Biochemist: The target is a nuclease (SNase domain protein) from Sphingomonadaceae.
Target sequence: MGVALFHRADPKSTSSDPRPSFVSCSTKRARYCPAMTWLRFPSSICLLLMSSVACSTSAGAETGQVRYVTDGDTFRLVSGERIRIANIDAPEIHARQAKCRLEIERGEAASERARALLDGKVVTFERVGHSYNRTVARVRVDGRDLGEALIAMGVARPWLRRHPKPDWCS
Starting binder sequence: NEEEDEEDEEEYEEDMKQFKKEFRKVMKKNGIKLKKKMSEEMWDELYKYFDENQDYDEDDEDDEVMEEVVKYYSKLNQ

Predicted structure:
């Protein structure tokens, strides 16, 4: 992507440009209208916005297209990045990691529910950590927090820092 | 479904390879030698222990957790 507004710039043809921000910035997308790259168009908007830059944007909130769901708490973006949903645990589906057959059955149900929420969607996520090659993030989709939705459906449970993983075999 | 199952298995194997690599680094750092051959069941147990003790909030915690895994391995082999 080449610019910051990025992912949004524009040689502007003579015109409005893209740049960083954006505008959007008031929403948090900083791209490129840096705070202040002001372009004047004869035609239209004299937009001078110091703050474009600013927007610092939602500190860390990003969007991504879901490519596929791995299991009830992990999915992969089209970018190749793997997202692990923060603060929840879903049952394991891999036989080498599950502690009992019931856990696998529950994990398959959780995966199915996660796919129903995520397939074909663009999510918003905020990185809160990572583990080797997984990003741990809080995720929103369709206007709701994904972890809370999965918990409300009964297919995931809260898993807080420094607490034991939930037991899916009872 | 079959394609999703295959992708899931491939991701597990990818994660296990990374885990083994990092485990061996920490073993070497601590001067501890692996047994000649580790069974896949032992690898699965160590990885399960690692995963159960993960704290997904900070980058440096994987290394702390790996040190605990190495301690766990050492207890099992005493």
């Amino acid at each position: 992507m080449g610019v910051a507004l990025f992912h949004r710039a524009d040689p502007k043809s003579t015109s409005s440009d893209p740049r960083p921000s954006f505008v959007s910035c008031s929403t948090k997308r900083a791209r490129y209208c840096p705070a202040m790259t002001w372009l004047r168009f004869p035609s239209s908007i004299c937009l001078l916005l110091m703050s474009s830059v600013a927007c610092s944007t939602s500190a860390g909130a990003e969007t991504g297209q879901v490519r596929y769901v791995t299991d009830g708490d992990t999915f992969r973006l089209v970018s190749g990045e793997r997202i692990r949903i923060a603060n929840i645990d879903a049952p394991e589906i891999h036989a080498r990691q599950a502690k009992c057959r019931l856990e696998i059955e529950r994990g398959e149900a959780a995966s199915e529910r996660a796919r129903a929420l995520l397939d074909g969607k663009v999510v918003t996520f905020e990185r809160v950590g990572h583990s080797y090659n997984r990003t741990v993030a809080r995720v929103r989709v369709d206007g709701r927090d994904l972890g809370e939705a999965l918990i409300a459906m009964g297919v995931a449970r809260p898993w807080l820092r420094r607490h034991p993983k939930p037991d899916w075999c009872s | 479904n079959e394609e999703e199952d295959e992708e899931d298995e491939e991701e597990y194997e990818e994660d296990m390879k990374q885990f083994k690599k990092e485990f061996r680094k920490v073993m070497k750092k601590n001067g501890i030698k692996l047994k000649k051959k580790m069974s896949e069941e032992m690898w699965d147990e160590l990885y399960k222990y690692f995963d159960e003790n993960q704290d997904y909030d900070e980058d440096d915690e994987d290394d702390e957790v790996m040190e605990e895994v190495v301690k766990y391995y050492s207890k099992l082999n005493q």
Structural biologist: Structures and outcomes alike are computed estimates, not measurements, and only experiments could confirm them.

Biochemist: The first round combines three mutations. Glu11→Val and Tyr12→Met sit on helix 1; Tyr56→Trp sits in the loop between helices 2 and 3. Glu11 hydrogen-bonds to the target's Tyr68 and Thr70 and forms salt bridges with its Arg76 and Arg82. Tyr12 lies against target His94, Arg96 and Gln97, and Tyr56 against target Arg84, Ser131, Val136 and Trp159. Is binding tightened or loosened?

Structural biologist: Loosened, by the model's estimate, so the starting design remains the incumbent. The model finds no trustworthy placement for this variant, so its new contacts can't be read. One likely factor is that Val11 has no charge to offer two arginines, but the three mutations can't be separated.

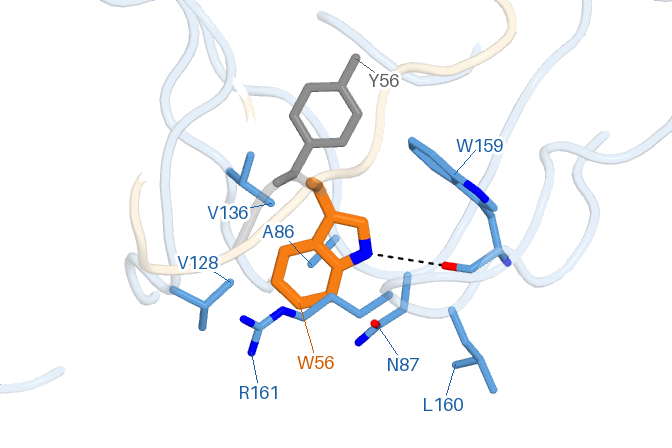
Close-up of Tyr56→Trp, with the old side chain gray, the new one orange and target residues, including Val136, Trp159 and Arg161, blue. Here and below, any dashes link polar atoms that lie close in one sampled model; the description keeps to bonds found in a majority of the models.

Biochemist: Next, Asp55→Asn, in the same loop. Asp55 packs against target Arg161 and forms a salt bridge with it. Claim: the variant and the incumbent bind about equally. True or false?

Structural biologist: False; the variant is predicted to bind better, and it becomes the incumbent. Asn55 gives up the salt bridge but still packs on Arg161, and its side chain hydrogen-bonds to the backbone of target Leu160, Arg162 and His163. Probably a neutral, polar side chain suits this exposed backbone better than a charged one.

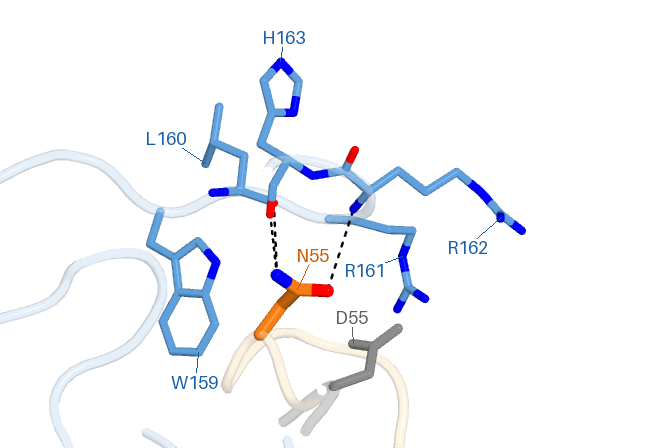
Close-up of Asp55→Asn beside target Trp159, Leu160, Arg161, Arg162 and His163.

Biochemist: Now Lys48→Asn, on helix 2, where Lys48 packs against target Gln97. What is the consequence for target engagement?

Structural biologist: Probably no change, so the incumbent stays. Asn48's side chain hydrogen-bonds to the backbone of target Arg96 instead, while binder Tyr12 loses its hydrogen bond to Gln97. The likely reading is an even trade of one modest polar contact for another.

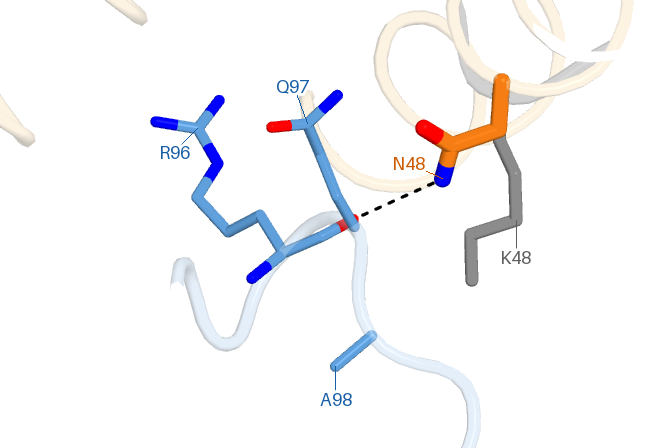
Close-up of Lys48→Asn beside target Arg96, Gln97 and Ala98.

Biochemist: This round pairs Glu14→Asp on helix 1 with Tyr56→Gln in the loop. Glu14 forms a salt bridge with target Arg76. Tyr56 packs among target Arg84, Ser131, Arg134, Val136 and Trp159, and also hydrogen-bonds to Arg134. Tighter or looser?

Structural biologist: Looser, the prediction suggests, and the incumbent holds. Again there is no dependable pose from which to read contacts. Gln lacks the aromatic ring that Tyr56 lays against its neighbors, which may matter, but Glu14→Asp changes at the same time.

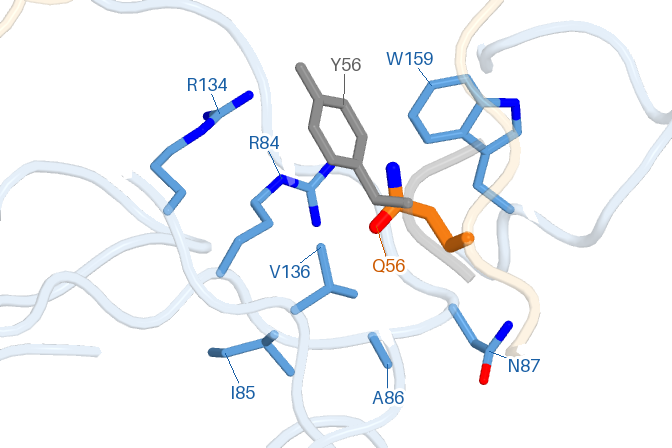
Close-up of Tyr56→Gln beside target Arg84, Arg134, Val136 and Trp159.

Biochemist: Gln54→Leu comes next, two positions before Tyr56 in the loop. Gln54 hydrogen-bonds to target Ser131. True or false: variant and incumbent bind about equally?

Structural biologist: False; the variant is predicted to bind worse, and the incumbent stays. The modelled position is too uncertain to show what Leu54 touches. A reasonable inference is that its nonpolar side chain can't replace the hydrogen bond to Ser131.

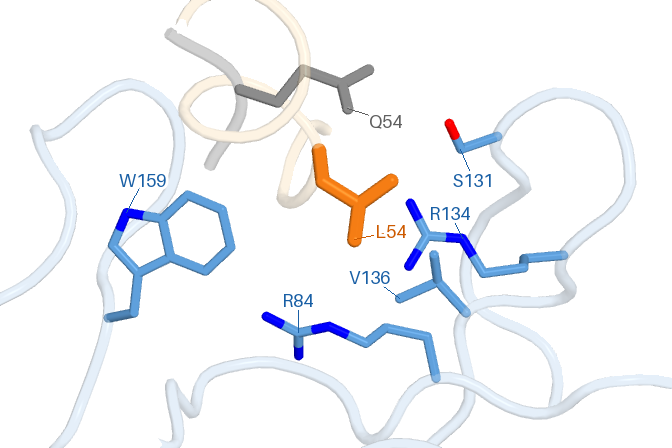
Close-up of Gln54→Leu beside target Ser131, Arg134 and Trp159.

Biochemist: Two mutations now: Glu4→Asp near the start of helix 1, and Asp63→Met early in helix 3. Glu4 forms a salt bridge with target Arg115; Asp63 only grazes target Tyr132. What should we expect for engagement?

Structural biologist: Probably weaker engagement, so the incumbent is kept. Neither new side chain holds a lasting contact, and binder Asp44 also loses its salt bridge with target Arg96. Asp is shorter than Glu and may not reach Arg115, though the pair leaves the blame unsettled.

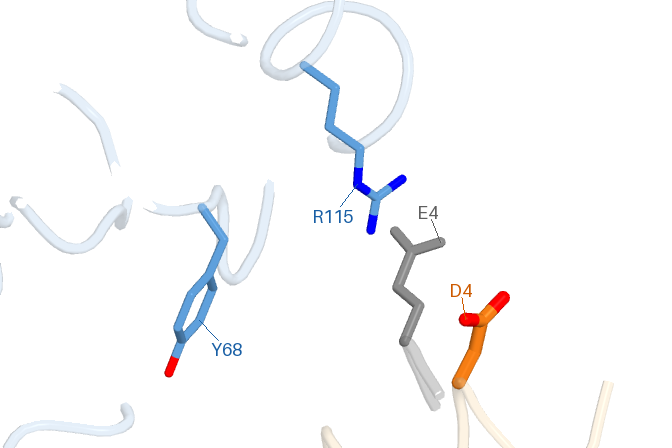
Close-up of Glu4→Asp beside target Tyr68 and Arg115.

Biochemist: Asp62→Phe is alone this time, at the start of helix 3. Asp62 packs on target Ser131 and Tyr132, and its side chain hydrogen-bonds to Tyr132's backbone. Does the swap tighten or loosen binding?

Structural biologist: It loosens it, according to the prediction, and the incumbent remains. Phe62 still packs on Tyr132, but the hydrogen bonds there are gone. Since Phe's side chain can't hydrogen-bond, ring contact alone probably doesn't repay the loss.

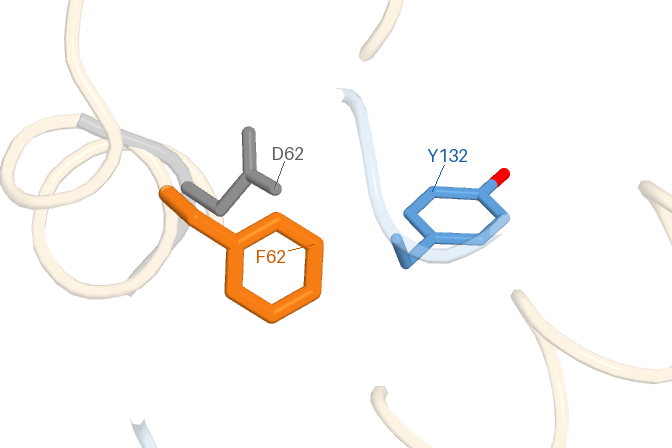
Close-up of Asp62→Phe beside target Tyr132, with the old binder laid onto the new pose.

Biochemist: On helix 2, Glu40→Lys reverses the charge of a residue that forms a salt bridge with target Arg96. Claim: the two designs bind about equally. True or false?

Structural biologist: True, about equally, as far as the model can tell, so the incumbent stays. Lys40 has no steady contact, as expected for a positive side chain near an arginine. Binder Asp51 gains a salt bridge with target Arg134, but Glu4 and Glu13 lose theirs. The contacts don't clearly explain the tie.

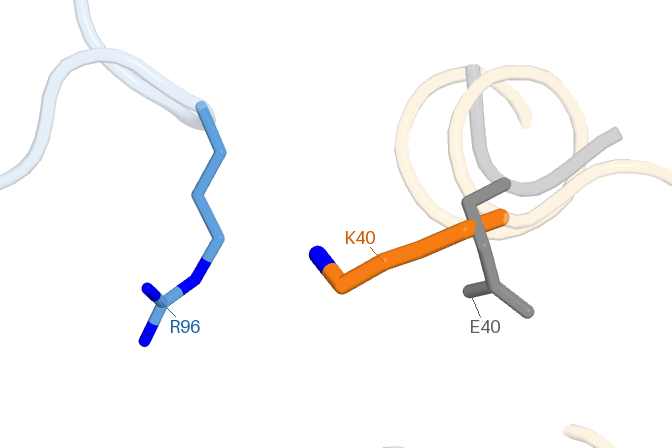
Close-up of Glu40→Lys beside target Arg96.

Biochemist: Tyr12→Gln on helix 1 now joins Glu61→Asp in the loop. Tyr12 packs on target His94, Arg96 and Gln97 and hydrogen-bonds to Gln97; Glu61 forms a salt bridge with target Arg161. Predicted consequence?

Structural biologist: Probably no change in engagement, and the incumbent stands. Gln12 packs on His94 and hydrogen-bonds to it, while Asp61 has no lasting contact. Gln's polarity may partly make up for the missing ring, but two mutations together could also mask opposing effects.

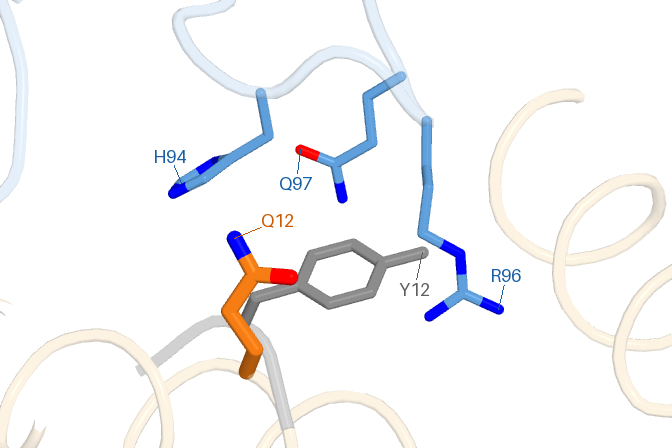
Close-up of Tyr12→Gln beside target His94, Arg96 and Gln97.

Biochemist: Back to position 14 on helix 1, with Glu14→Tyr alone. Glu14 forms a salt bridge with target Arg76. Is binding tightened or loosened?

Structural biologist: Loosened, on the model's evidence; the incumbent keeps its place. Tyr14 packs on target Asn133 instead. It carries no negative charge for Arg76, which probably costs more than the new packing returns.

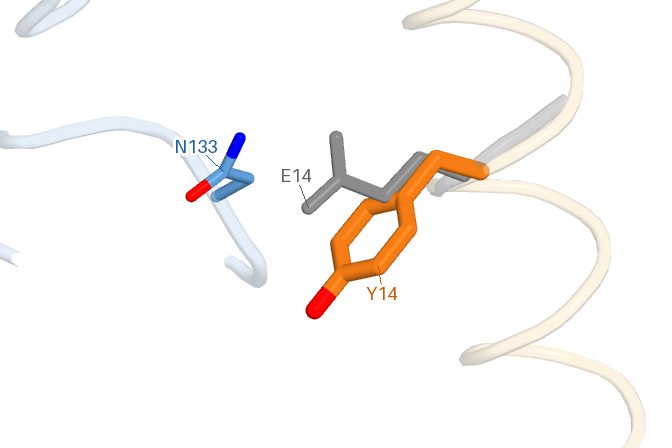
Close-up of Glu14→Tyr beside target Asn133, with the old binder laid onto the new pose.

Biochemist: Here Asp51→Lys, near the end of helix 2, is paired with Asp57→Ser in the loop. Asp51 forms a salt bridge with target Lys165 but sits close to the like charge of target Glu92. Asp57 packs on target Arg161 and forms a salt bridge with it. Do variant and incumbent bind equally, true or false?

Structural biologist: False; the variant is predicted to bind better and takes over as the incumbent. Lys51 forms a salt bridge with Glu92, and Ser57 still packs on Arg161. Turning a repulsion into an attraction at Glu92 is a plausible reason, but the pair shares the credit.

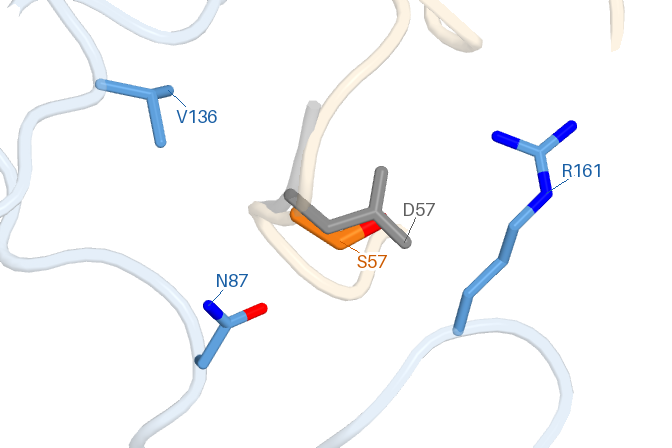
Close-up of Asp57→Ser beside target Asn87, Val136 and Arg161.

Biochemist: Next is Asp44→Tyr, in the middle of helix 2. Asp44 packs on target Arg96, and its backbone hydrogen-bonds to target Gln97. What happens to engagement?

Structural biologist: Probably much weaker engagement, a large predicted loss, so the incumbent stays. Tyr44 does pack on Arg96 and hydrogen-bonds to its backbone, yet binder Tyr12 loses its contacts with target His94 and Gln97. The likely problem is a bulky, uncharged side chain where a small acid sat beside an arginine.

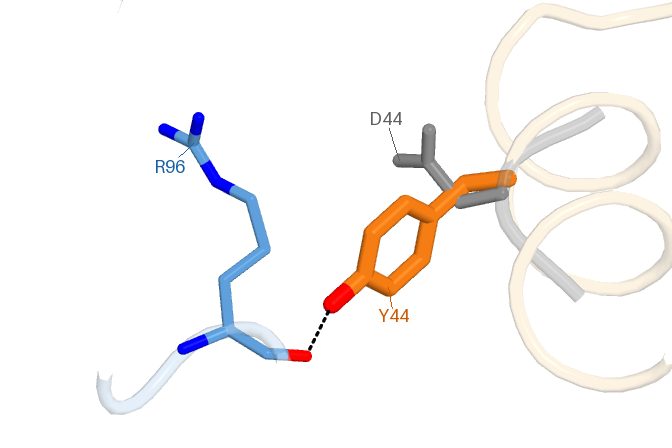
Close-up of Asp44→Tyr beside target Arg96, with the old binder laid onto the new pose.

Biochemist: Three mutations: Glu9→Asp on helix 1, Lys48→Glu on helix 2 and Glu61→Val in the loop. Glu9 lightly touches target His94 and Arg96, Lys48 packs on target Gln97, and Glu61 forms a salt bridge with target Arg161. Tighter or looser?

Structural biologist: Looser, by prediction, and the incumbent survives. Glu48 gains a salt bridge with target Lys99, but Asp9 touches nothing steadily and Val61 keeps only packing on Arg161. Binder Tyr12 also loses contacts with His94 and Gln97. One new charge pair probably can't cover those losses, and no single mutation can be blamed.

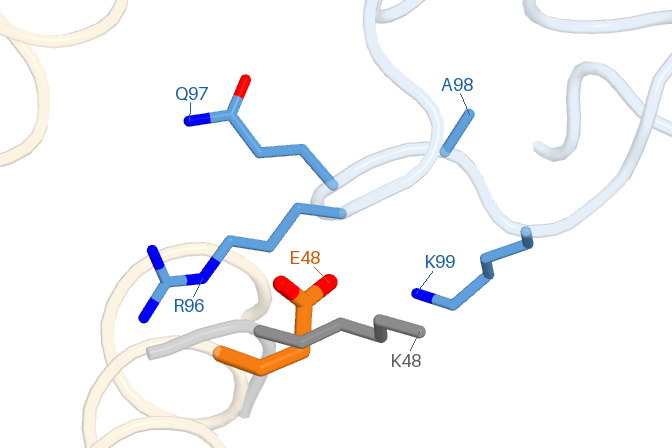
Close-up of Lys48→Glu beside target Arg96, Gln97, Ala98 and Lys99.

Biochemist: Glu11→Asp revisits helix 1. Glu11 packs on target Tyr68 and Thr70, hydrogen-bonds to Tyr68 and forms salt bridges with target Arg76 and Arg82. Claim: no real difference from the incumbent. True or false?

Structural biologist: False; the variant is predicted to bind better, making it the new incumbent. Asp11 keeps the salt bridge with Arg76, packs on Arg82 and hydrogen-bonds to both Tyr68 and Thr70. Probably the shorter acid fits this crowded spot better while keeping its charge.

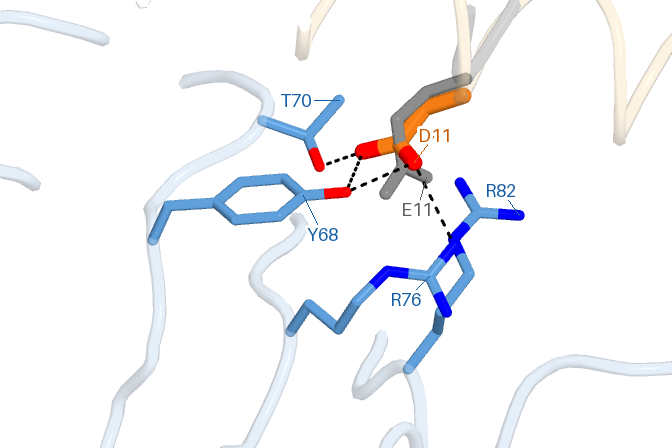
Close-up of Glu11→Asp beside target Tyr68, Thr70, Arg76 and Arg82.

Biochemist: The same kind of shortening, Glu58→Asp, now in the loop. Glu58 packs on target Val128 and forms a salt bridge with target Arg138. What does it do to engagement?

Structural biologist: Probably nothing noticeable, so the incumbent stays. Asp58 keeps the salt bridge but not the packing on Val128. The retained charge likely accounts for the small effect.

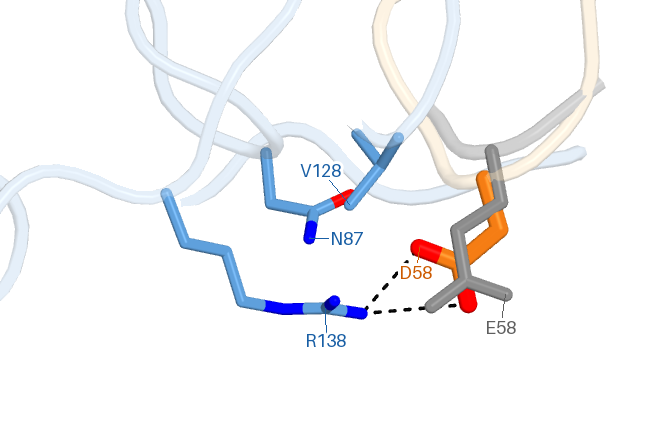
Close-up of Glu58→Asp beside target Asn87, Val128 and Arg138.

Biochemist: Another trio: Glu40→Asn and Lys48→Pro on helix 2, with Glu61→Ser in the loop. Glu40 forms a salt bridge with target Arg96, Glu61 forms one with target Arg161, and Lys48 packs on target Gln97 and hydrogen-bonds to it through its backbone. Tightened or loosened?

Structural biologist: Loosened, the model indicates, and the incumbent remains. Asn40 and Pro48 hold no steady contacts, and Ser61 scarcely meets Arg161. Proline fits poorly inside a helix, which makes it a suspect, but the trio can't be untangled.

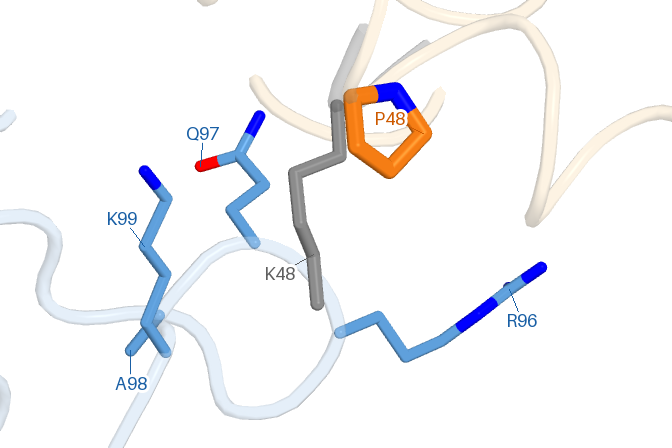
Close-up of Lys48→Pro beside target Arg96, Gln97, Ala98 and Lys99.

Biochemist: Glu67→Lys lies on helix 3, where Glu67 has no steady contact with the target. True or false: variant and incumbent bind about equally?

Structural biologist: True, about equally, by prediction; the incumbent is unchanged. Lys67 doesn't reach the target either, so even a reversed charge probably has little to act on.

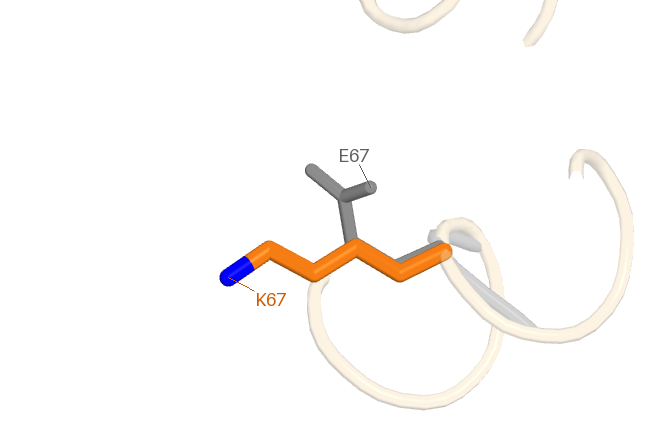
Close-up of Glu67→Lys, with no target residue close enough to be drawn.

Biochemist: Now Asp8→Ser on helix 1, together with Glu58→Asp and Glu61→Arg in the loop. Asp8 packs on target Ile93, Glu58 packs on target Val128 and forms a salt bridge with Arg138, and Glu61 forms a salt bridge with target Arg161. Predicted consequence?

Structural biologist: Probably stronger engagement, and this variant becomes the incumbent. Ser8's side chain hydrogen-bonds to the backbone of target Thr70, a plausible gain for a small polar residue. Asp58 keeps only slight contact with Val128, and Arg61 sits near the like charge of target Arg162, so neither explains the improvement. The credit stays with the trio.

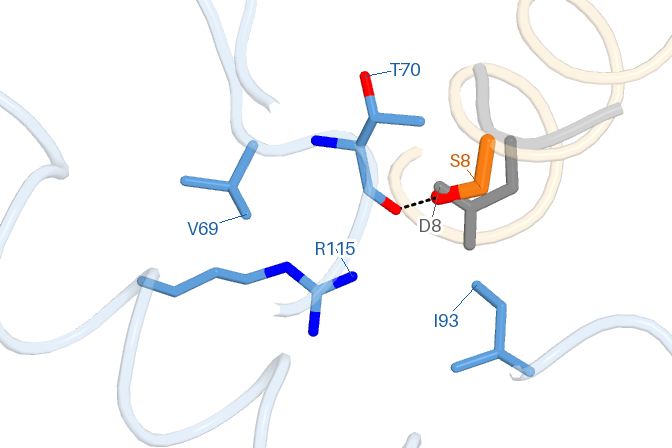
Close-up of Asp8→Ser beside target Val69, Thr70, Ile93 and Arg115.

Biochemist: So which design is the overall best?

Structural biologist: That latest incumbent, predicted to bind far better than the starting design. It carries Asp8→Ser, Glu11→Asp, Asp51→Lys, Asp55→Asn, Asp57→Ser, Glu58→Asp and Glu61→Arg.
Final binder sequence: NEEEDEESEEDYEEDMKQFKKEFRKVMKKNGIKLKKKMSEEMWDELYKYFKENQNYSDDDRDDEVMEEVVKYYSKLNQ

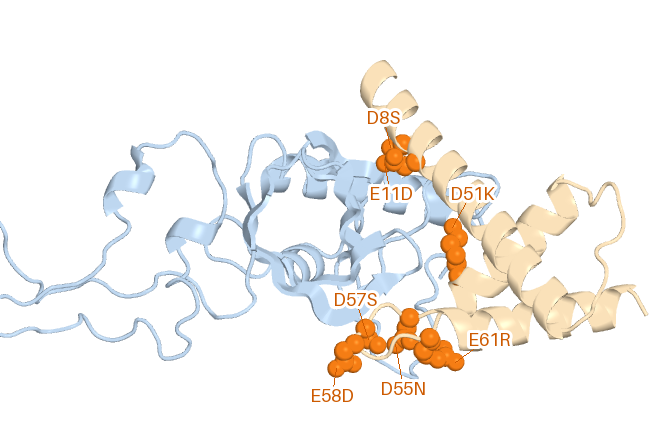
The whole final complex, with the target pale blue, the binder pale orange and the side chains that differ from the start shown as orange spheres.

Biochemist: What does this target want from a binder?

Structural biologist: The predictions favor acids placed opposite its basic residues. On helix 1, that means Asp11 and Glu14 facing target Arg76, and Glu4 facing Arg115. Length matters: Asp beats Glu at position 11, while shortening Glu4 appears only in a losing pair. On helix 2, Asp44 beside Arg96 deserves the most protection, since Tyr there brings the largest predicted drop.

Biochemist: And where do the predictions favor something other than an acid?

Structural biologist: Mostly where the target offers backbone or a negative charge. Asn55 is favored by itself along Leu160 to His163. Lys51 suits Glu92, and Ser8 suits Thr70's backbone, though both arrive in company. Asp62 is the counterexample: its side chain serves Tyr132's backbone well, and Phe is predicted to be worse.

Biochemist: What about the aromatic and neutral positions?

Structural biologist: Keep Tyr56 among Arg84, Ser131, Val136 and Trp159; Trp and Gln both appear in losing combinations, so the support is suggestive. Keep Gln54 polar, since Leu alone is predicted to be worse, though its hydrogen bond to Ser131 is absent from the final model. Positions 40, 58 and 67 each tolerate a single swap, as does Lys48→Asn, while Pro48 and Glu48 appear only in losing trios. Above all, avoid trading a well-placed polar or charged side chain for a bulky or greasy one merely to gain packing.